# Mutating a minibinder against a Microbacterium glycosyltransferase

The target was a glycosyltransferase involved in cell wall biosynthesis from Microbacterium endophyticum, or possibly one domain of it: MSYLQALSAGVPTIALEGNAVADDVAAHETGVVVSDLAQVNDWLSREDEVQHWGAHARQRFEHAFSKEAWLLRITQVYKELVP

The starting design was a 94-residue minibinder: SKYTLKKLKIDDVDVEIARNADGTIENARYGDVTVVVASAKDFKNIDPDDAPHYLVIAVDDDDDDDDEDAILLLLKLAKKNPGIKLFAHFLNPS

This is the structural model for those sequences.
């Protein structure tokens, strides 16, 4: 999923409301959630906030690949492969 | 793979939209500004110091025409912010 790969690179995400990643973006401050893409222009001049989101994206990625998260994902894949 | 280019003008500025053979947008240009639709490969080579200068834009793409409207908005955004490199990511629920 491209969102996880963006997190791994420390790349912030702008998500429209209702998008599948929007709740995670808001909860972990890996970017911002907007109601309209035109709203993004207001934040791009705020370099400190963009860097803040990038750092949180990397931190979110490290938690998503924690030992427990990795084991949970492997277990779910195994359940899907074994009838 | 085969790729097609759609050319148009918006406000007397040349616009080009490049599509992959599967119909998805690969990149788009508005004058001297380009937005690239990101893939997993694009993130592997990002220098961590440059990462905050990239943005992923997550939109739902339930309709092919919606991707053109989204990419045109992203192009206008990129034109106003020339130091930012934008990756578009369309989350397709199918």
């Amino acid at each position: 999923m491209s969102y996880l790969q963006a997190l791994s690179a420390g790349v912030p995400t702008i998500a429209l409301e209702g998008n599948a990643v929007a709740d995670d973006v808001a909860a972990h401050e890996t970017g911002v959630v907007v109601s309209d893409l035109a709203q993004v222009n207001d934040w791009l001049s705020r370099e400190d906030e963009v860097q803040h989101w990038g750092a949180h994206a990397r931190q979110r990625f490290e938690h998503a690949f924690s030992k427990e998260a990795w084991l949970l994902r492997i277990t779910q894949v195994y359940k899907e492969l074994v009838p | 793979s085969k790729y097609t280019l759609k050319k148009l003008k918006i406000d007397d500025v040349d616009v080009e939209i490049a599509r992959n053979a599967d119909g998805t947008i690969e990149n788009a240009r508005y004058g001297d500004v380009t937005v690239v639709v990101a893939s997993a490969k694009d993130f592997k080579n990002i220098d961590p110091d440059d990462a905050p200068h990239y943005l992923v834009i997550a939109v739902d793409d339930d309709d092919d025409d919606d991707d053109e409207d989204a990419i045109l908005l992203l192009l206008k955004l990129a034109k106003k912010n020339p130091g930012i490199k934008l990756f578009a990511h369309f989350l397709n629920p199918s």

The site on the target comprised a strand from Thr13 to Leu16, its flanking loops, the N-terminal helix, and a largely helical stretch between Leu37 and Gln51. Nothing here was measured: all structures and outcomes are predictions. Each mutant was made from the best binder so far, called the template, and compared with it. Mutations always refer to the binder.

## Mutant 1

Ala51 to Val and Val59 to Ile left predicted affinity about the same. Both added hydrophobic bulk, in helix 2 and strand 5 respectively, but neither the starting design nor the mutant could be placed reliably on the target. The starting design remained the template.

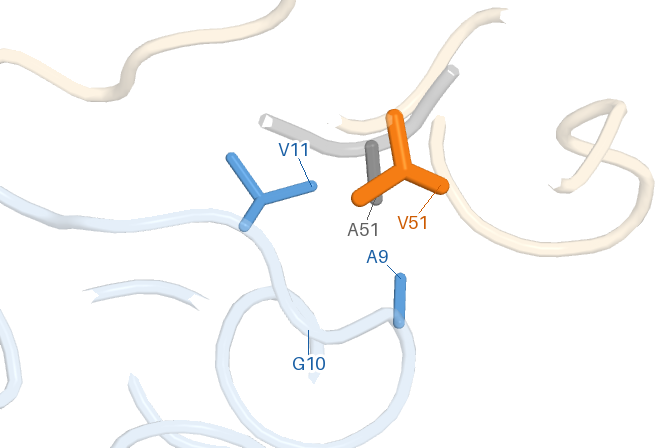
Ala51 to Val near target Ala9, Gly10 and Val11, with the old side chain gray, the new one orange and target residues blue. The close-ups each come from a single predicted structure, whose polar contacts are dashed; the text counts only contacts that most of the models share.

## Mutant 2

With Gly83 to Lys and Ile84 to Arg, predicted affinity rose, and a defined pose emerged. From a binder loop, Arg84 formed a salt bridge with target Glu47, hydrogen-bonded to the backbone of target Leu44, and lay against target Leu44 and Val50. Arginine's long stem and charged tip plausibly suited this mix of hydrophobic and acidic residues. Lys83 made no lasting contact here, though neither mutation was tested alone. Both entered the template.

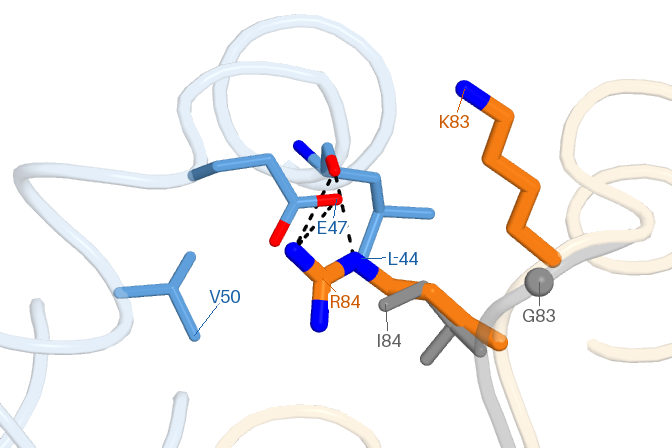
Ile84 to Arg and Gly83 to Lys, with target Leu44, Glu47 and Val50.

## Mutant 3

Ala58 to Trp and Leu73 to Tyr made little difference to predicted affinity and were not kept. In strand 5, Ala58 had touched target Ala15 and formed backbone hydrogen bonds with target Ile14 and Leu16, pairing the two strands. Tryptophan preserved this and also reached target Tyr3, Thr13 and Val21, while Tyr73 in helix 3 added target Ala38. Contacts lost by binder Val56, His89 and Leu91 may have offset the gains.

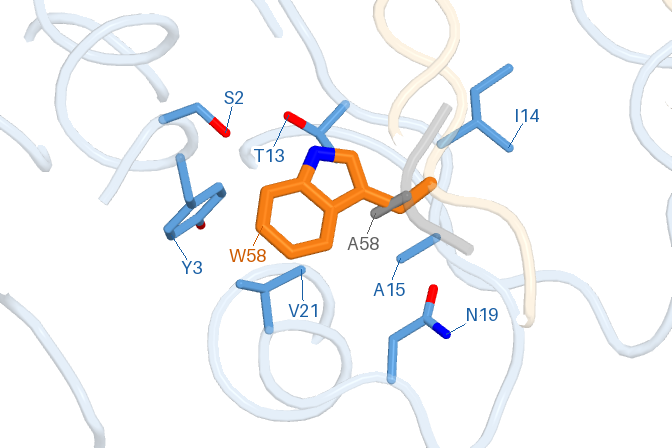
Ala58 to Trp among target Tyr3, Thr13, Ala15 and Val21.

## Mutant 4

His89 to Thr left predicted affinity level. The histidine, in strand 6, had rested against target Ser2 and hydrogen-bonded to it, whereas threonine only grazed it. That interaction apparently contributed little. The template kept His89.

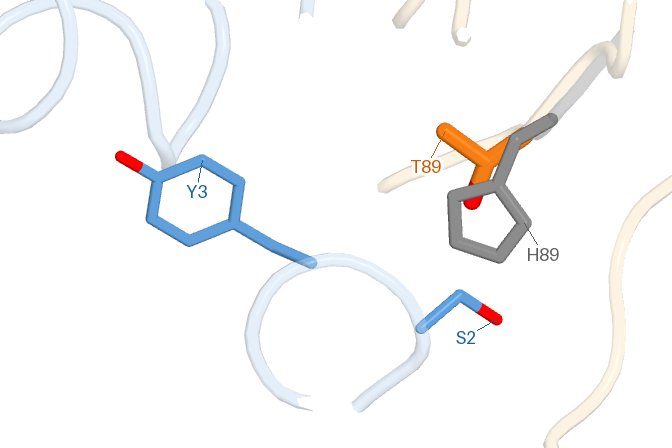
His89 to Thr beside target Ser2 and Tyr3.

## Mutant 5

After Ala58 to Leu and Asn92 to Gln, predicted affinity fell, and no reliable pose remained. Ala58 had sat in the paired strand, while Asn92, in a loop, had only brushed target Ala20. Bulk at 58 was no easy explanation, since tryptophan had fitted there, and the contacts left the cause open. Both mutations were discarded.

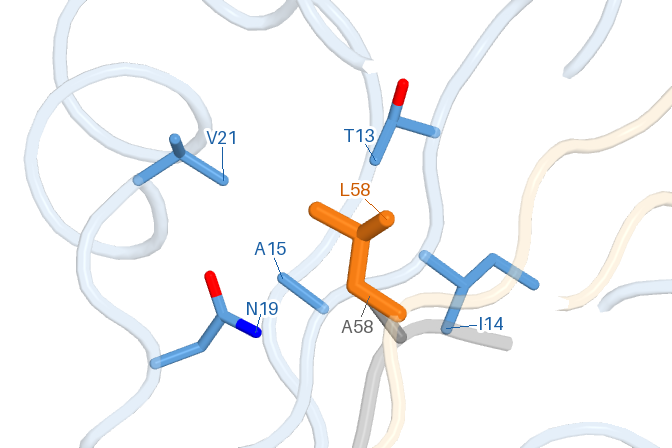
Ala58 to Leu near target Thr13, Ile14, Ala15 and Val21.

## Mutant 6

Leu55 to Trp made predicted affinity fall and left the pose uncertain. Leu55, in strand 5, had nestled against target Pro12 and Leu44, where a rigid indole was probably too large to fit. The leucine stayed.

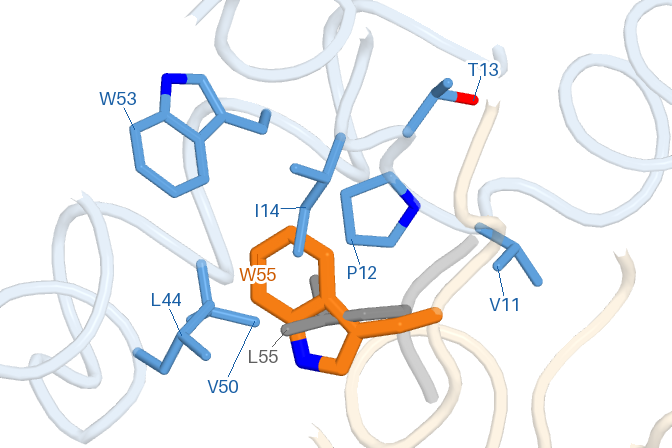
Leu55 to Trp among target Pro12, Ile14, Leu44 and Val50.

## Mutant 7

Val56 to Leu brought a rise in predicted affinity. This strand 5 position kept its backbone hydrogen bonds with target Pro12 and Ile14 and its contact with target Thr13, and now also reached target Ala6. The longer side chain probably filled space between the target's strand and N-terminal helix. Although binder Leu91 lost touch with target Asn19, the mutant became the template.

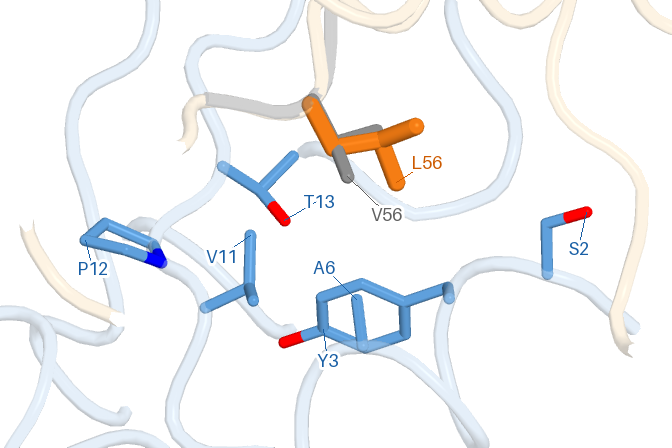
Val56 to Leu with target Ala6, Pro12 and Thr13.

## Mutant 8

With Pro52 to Thr and Val59 to Arg, predicted affinity fell steeply, and the binder had no dependable placement. Pro52 in helix 2 had touched target Gln51, and Val59 had touched target Leu37. Forcing a long, charged side chain against that leucine could have been costly, but the two effects were not separated. Neither mutation was kept.

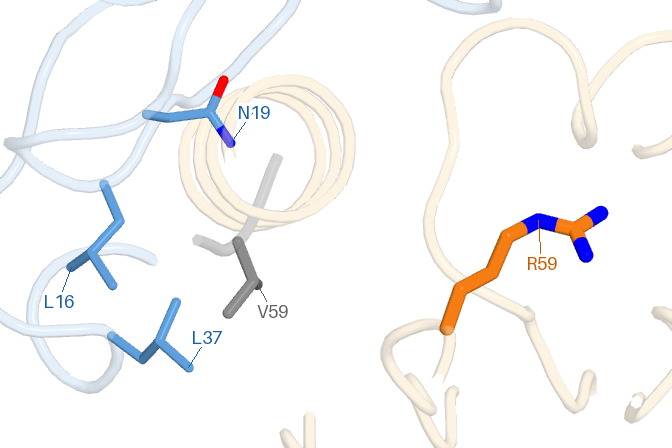
Val59 to Arg, laid onto the template's pose, near target Leu16, Asn19 and Leu37.

## Mutant 9

Asp60 to Asn and His89 to Asp together made predicted affinity rise. In strand 5, Asp60 had only skimmed the target. Asn60 settled against target Leu16 and Asn19, hydrogen-bonding to the latter's side chain and to the backbone of target Glu17 and Asn19. An amide can donate hydrogen bonds where a carboxylate cannot, which may explain the closer fit. Asp89 bonded to the backbone of target Ser2.

Elsewhere, binder Leu73, Leu74 and Leu91 gained contacts, while Val59 lost target Leu37. The gain belonged to the pair, and both were carried forward.

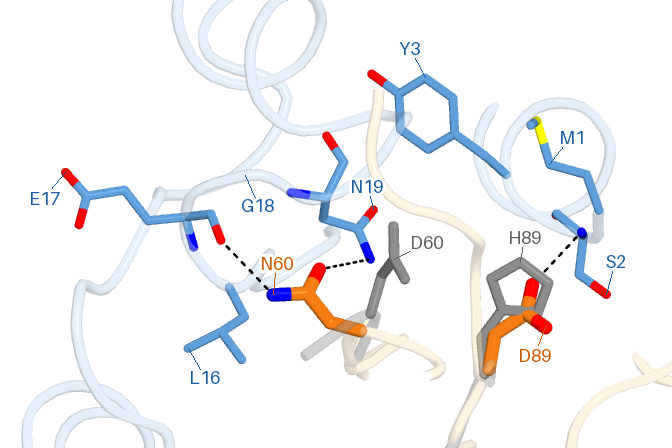
Asp60 to Asn and His89 to Asp, with target Ser2, Leu16, Glu17 and Asn19.

## Mutant 10

Pro52 to Phe hardly moved predicted affinity. The ring met target Gln51 as proline had, so its extra size found no new partner. Binder Ala58 gained a backbone hydrogen bond to target Asn19, while Arg84 lost its salt bridge. The template was unchanged.

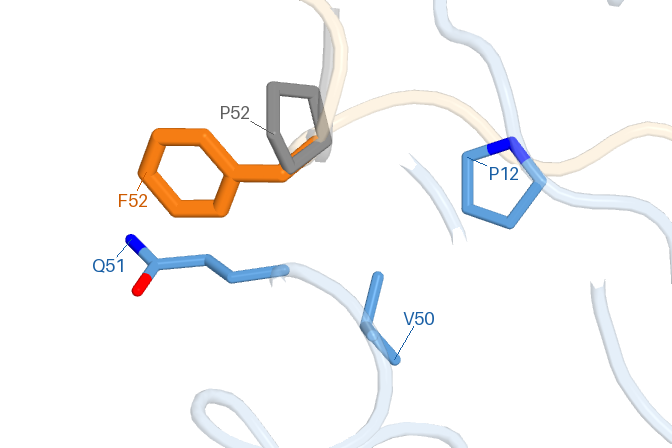
Pro52 to Phe near target Pro12, Val50 and Gln51.

## Mutant 11

Phe43 to Ala and Leu55 to Met caused a fall in predicted affinity and were dropped. From helix 1, Phe43 had covered target Gln5, Ala6 and Val11, of which alanine reached only the first. Met55 traded target Pro12 for target Ile14, Leu44 and Val50. Losing the aromatic cover may have mattered, but other contacts went too, including a salt bridge that binder Lys83 had by then formed with target Glu47.

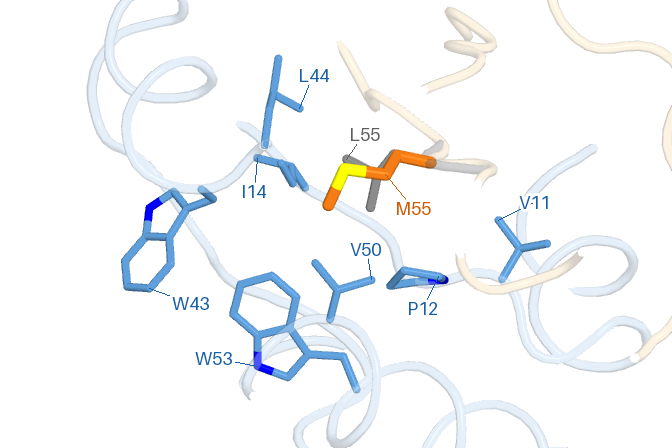
Leu55 to Met among target Pro12, Ile14, Leu44 and Val50.

## Mutant 12

Following Tyr54 to Thr and Ala58 to Pro, both in strand 5, predicted affinity fell. Thr54 still touched target Val11. Pro58 met target Thr13, Ala15 and Asn19, but the backbone hydrogen bonds with target Ile14 and Leu16 disappeared. Proline has no amide hydrogen, so damaged strand pairing was a likely cause. The template stood.

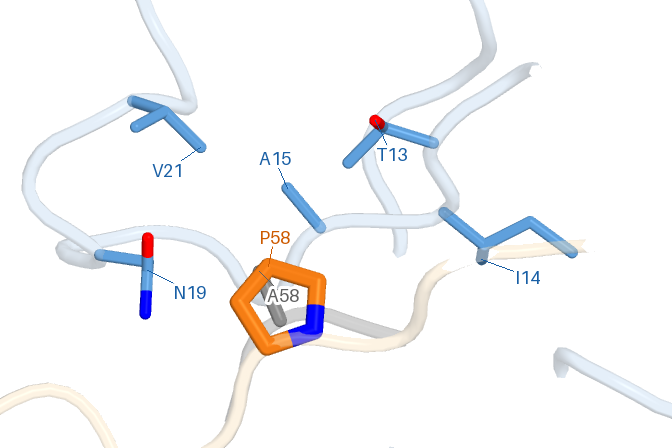
Ala58 to Pro beside target Thr13, Ile14, Ala15 and Asn19.

## Mutant 13

Combining Leu55 to Ile with Ala58 to Pro produced a large fall in predicted affinity, and no clear pose survived. Leu55 had touched target Pro12, and Ala58 had paired with the target strand. A β-branched residue at 55 may have compounded the disruption expected from proline. Both were rejected.

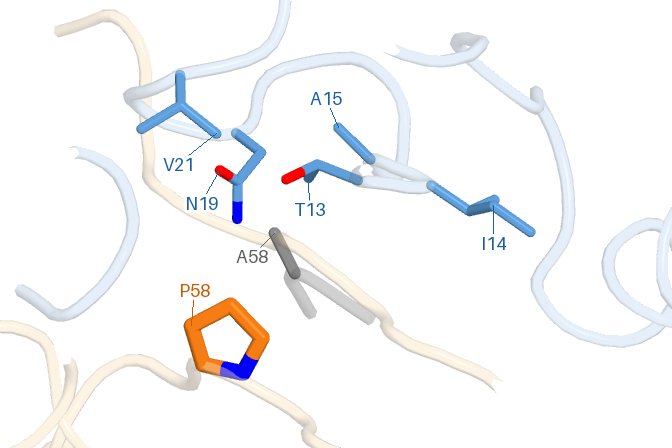
Ala58 to Pro, overlaid on the template's pose, with target Thr13, Ile14 and Ala15.

## Mutant 14

With Phe43 to Val and Arg84 to Pro, predicted affinity fell sharply. Val43 retained target Gln5 and Ala6 but no longer reached target Val11. Pro84 gave up all of arginine's interactions with target Leu44, Glu47 and Val50. Weakening two separate patches at once probably explained the size of the fall, and neither mutation was retained.

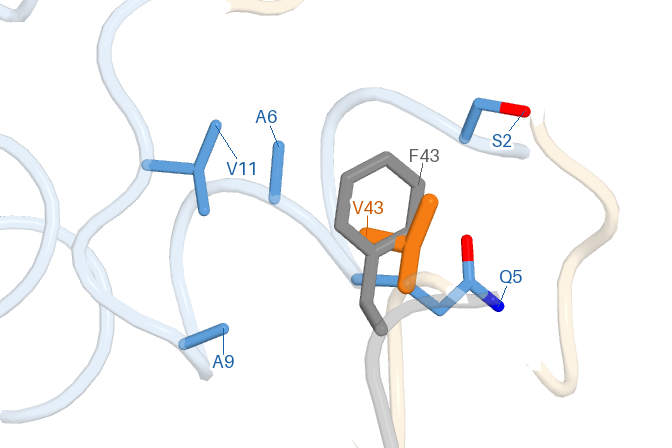
Phe43 to Val facing target Gln5, Ala6 and Val11.

## Mutant 15

Ile46 to Leu and Ile57 to Phe led to a fall in predicted affinity, despite added packing. Leu46, in a loop, closed onto target Ala9, and Phe57 reached target Leu37 as well as target Ile14 and Val40. However, binder Asn60 lost its contact with target Leu16 and its bond to the backbone of target Asn19, suggesting that the ring had nudged strand 5. Both isoleucines stayed.

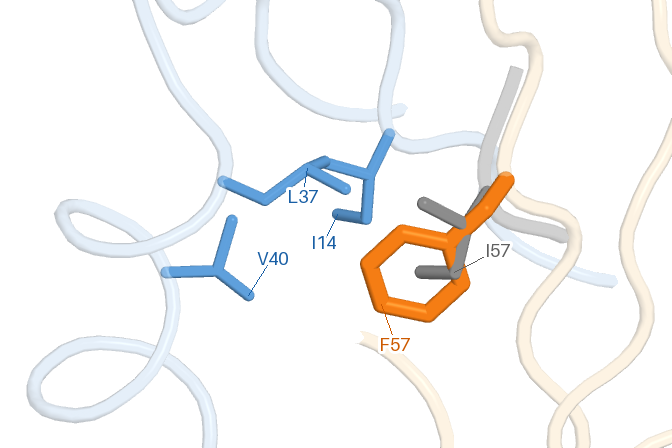
Ile57 to Phe against target Ile14, Leu37 and Val40.

## Mutant 16

After Ala40 to Gly and Leu55 to Ala, predicted affinity fell. In helix 1, Ala40 had leaned on target Gln5, which glycine scarcely reached. Ala55 touched target Leu44 instead of target Pro12, and binder Leu73, Leu74 and Asn81 lost contacts. The smaller residues probably left a looser interface, and they were not adopted.

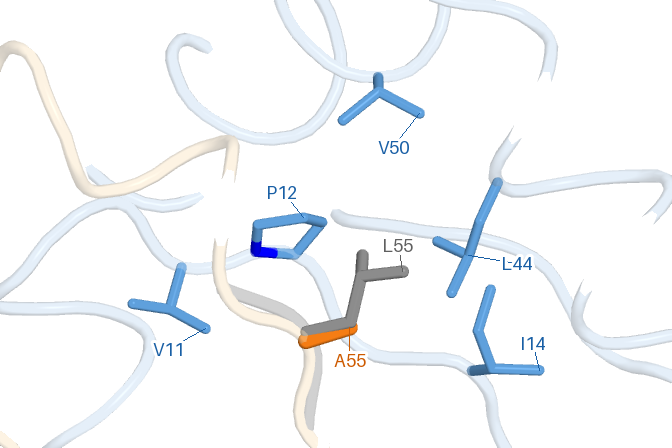
Leu55 to Ala near target Pro12, Ile14 and Leu44.

## Mutant 17

Pro52 to Leu and Asp89 to Thr held predicted affinity roughly steady. Leu52 only brushed target Val50 and Gln51, and Thr89 lost the hydrogen bond to the backbone of target Ser2. As in mutants 4 and 10, these positions seemed permissive. The template remained as it was.

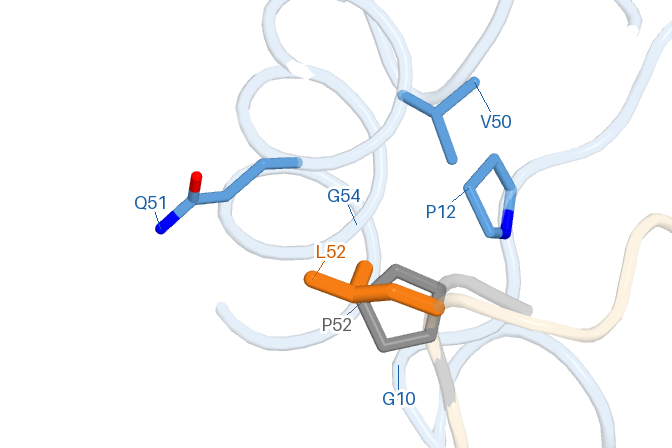
Pro52 to Leu beside target Val50 and Gln51.

## Mutant 18

Ile57 to Leu and Asn92 to Arg made predicted affinity fall a long way. Leu57 kept target Ile14 but lost target Val40, and Arg92 lacked the backbone hydrogen bond that Asn92 had made with target Ala20 in this template. Binder Lys83 and Arg84 also lost contacts. Either the altered branching or the long, charged loop residue could have been responsible, and both were discarded.

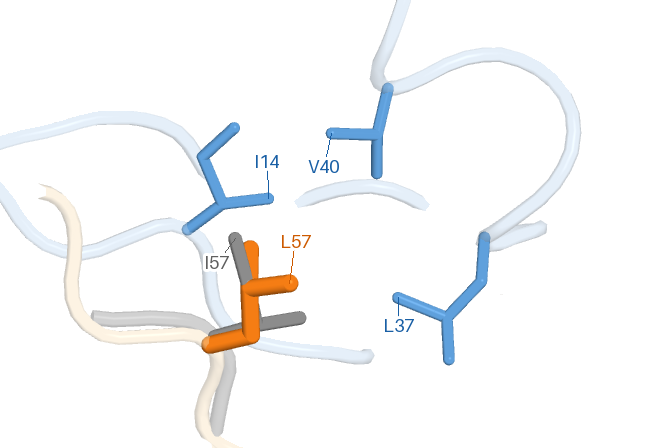
Ile57 to Leu with target Ile14, Leu37 and Val40.

## Mutant 19

Ala58 to Pro, on its own, caused a steep fall in predicted affinity and left no trustworthy pose. This supported the inference that alanine's backbone hydrogen bonds with target Ile14 and Leu16 were central. The contacts did not explain why mutant 12 had suffered less. Ala58 stayed.

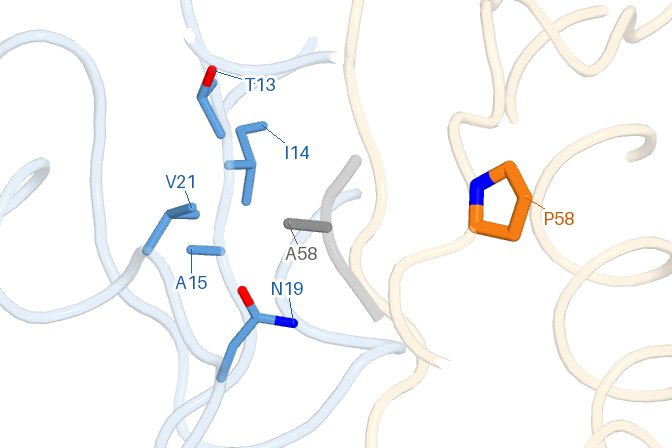
Ala58 to Pro, placed on the template's pose, near target Ile14, Ala15 and Val21.

## The final design and what the target wants

Mutant 9 was the best design, with predicted affinity far above the start. It carried Val56 to Leu, Asp60 to Asn, Gly83 to Lys, Ile84 to Arg and His89 to Asp.

Final sequence: SKYTLKKLKIDDVDVEIARNADGTIENARYGDVTVVVASAKDFKNIDPDDAPHYLLIAVNDDDDDDDEDAILLLLKLAKKNPKRKLFADFLNPS

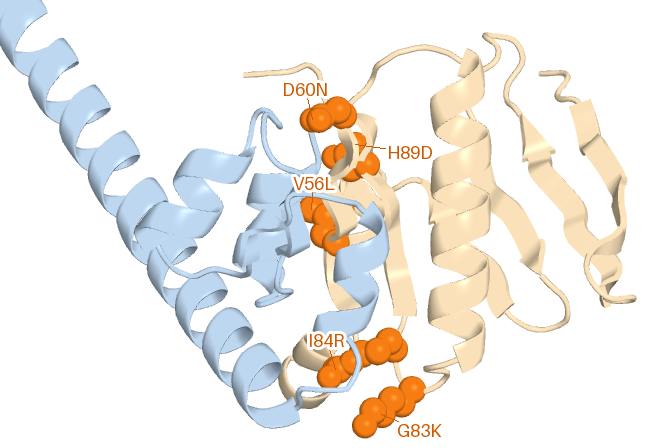
The final complex, with the target pale blue, the binder pale orange and side chains that differ from the start as orange spheres.

The predictions favored a binder strand paired with target Pro12 to Leu16 through the backbone of positions 56 and 58. Along that strand, they favored leucine over valine at 56, and nothing tried improved on Leu55, Ile57 or Ala58. The best design ended the strand with a neutral amide at 60, hydrogen-bonded to the target loop around Asn19.

Around the strand, the preferred models had an aromatic residue at 43 over target Ala6 and Val11, helix 3 leucines along target Leu37 to Asn41, and arginine at 84 beside target Leu44 and Glu47. The evidence for 43, 57, 60 and 84 came only from paired mutations. Binder positions 52 and 89 tolerated the substitutions tried.

The predictions argued most directly against proline at 58 and tryptophan at 55, and less certainly against arginine at 59 or 92 and smaller residues at 43 or 55. Overall, they favored intact strand pairing with closely fitting side chains over bulk that merely touched more of the target.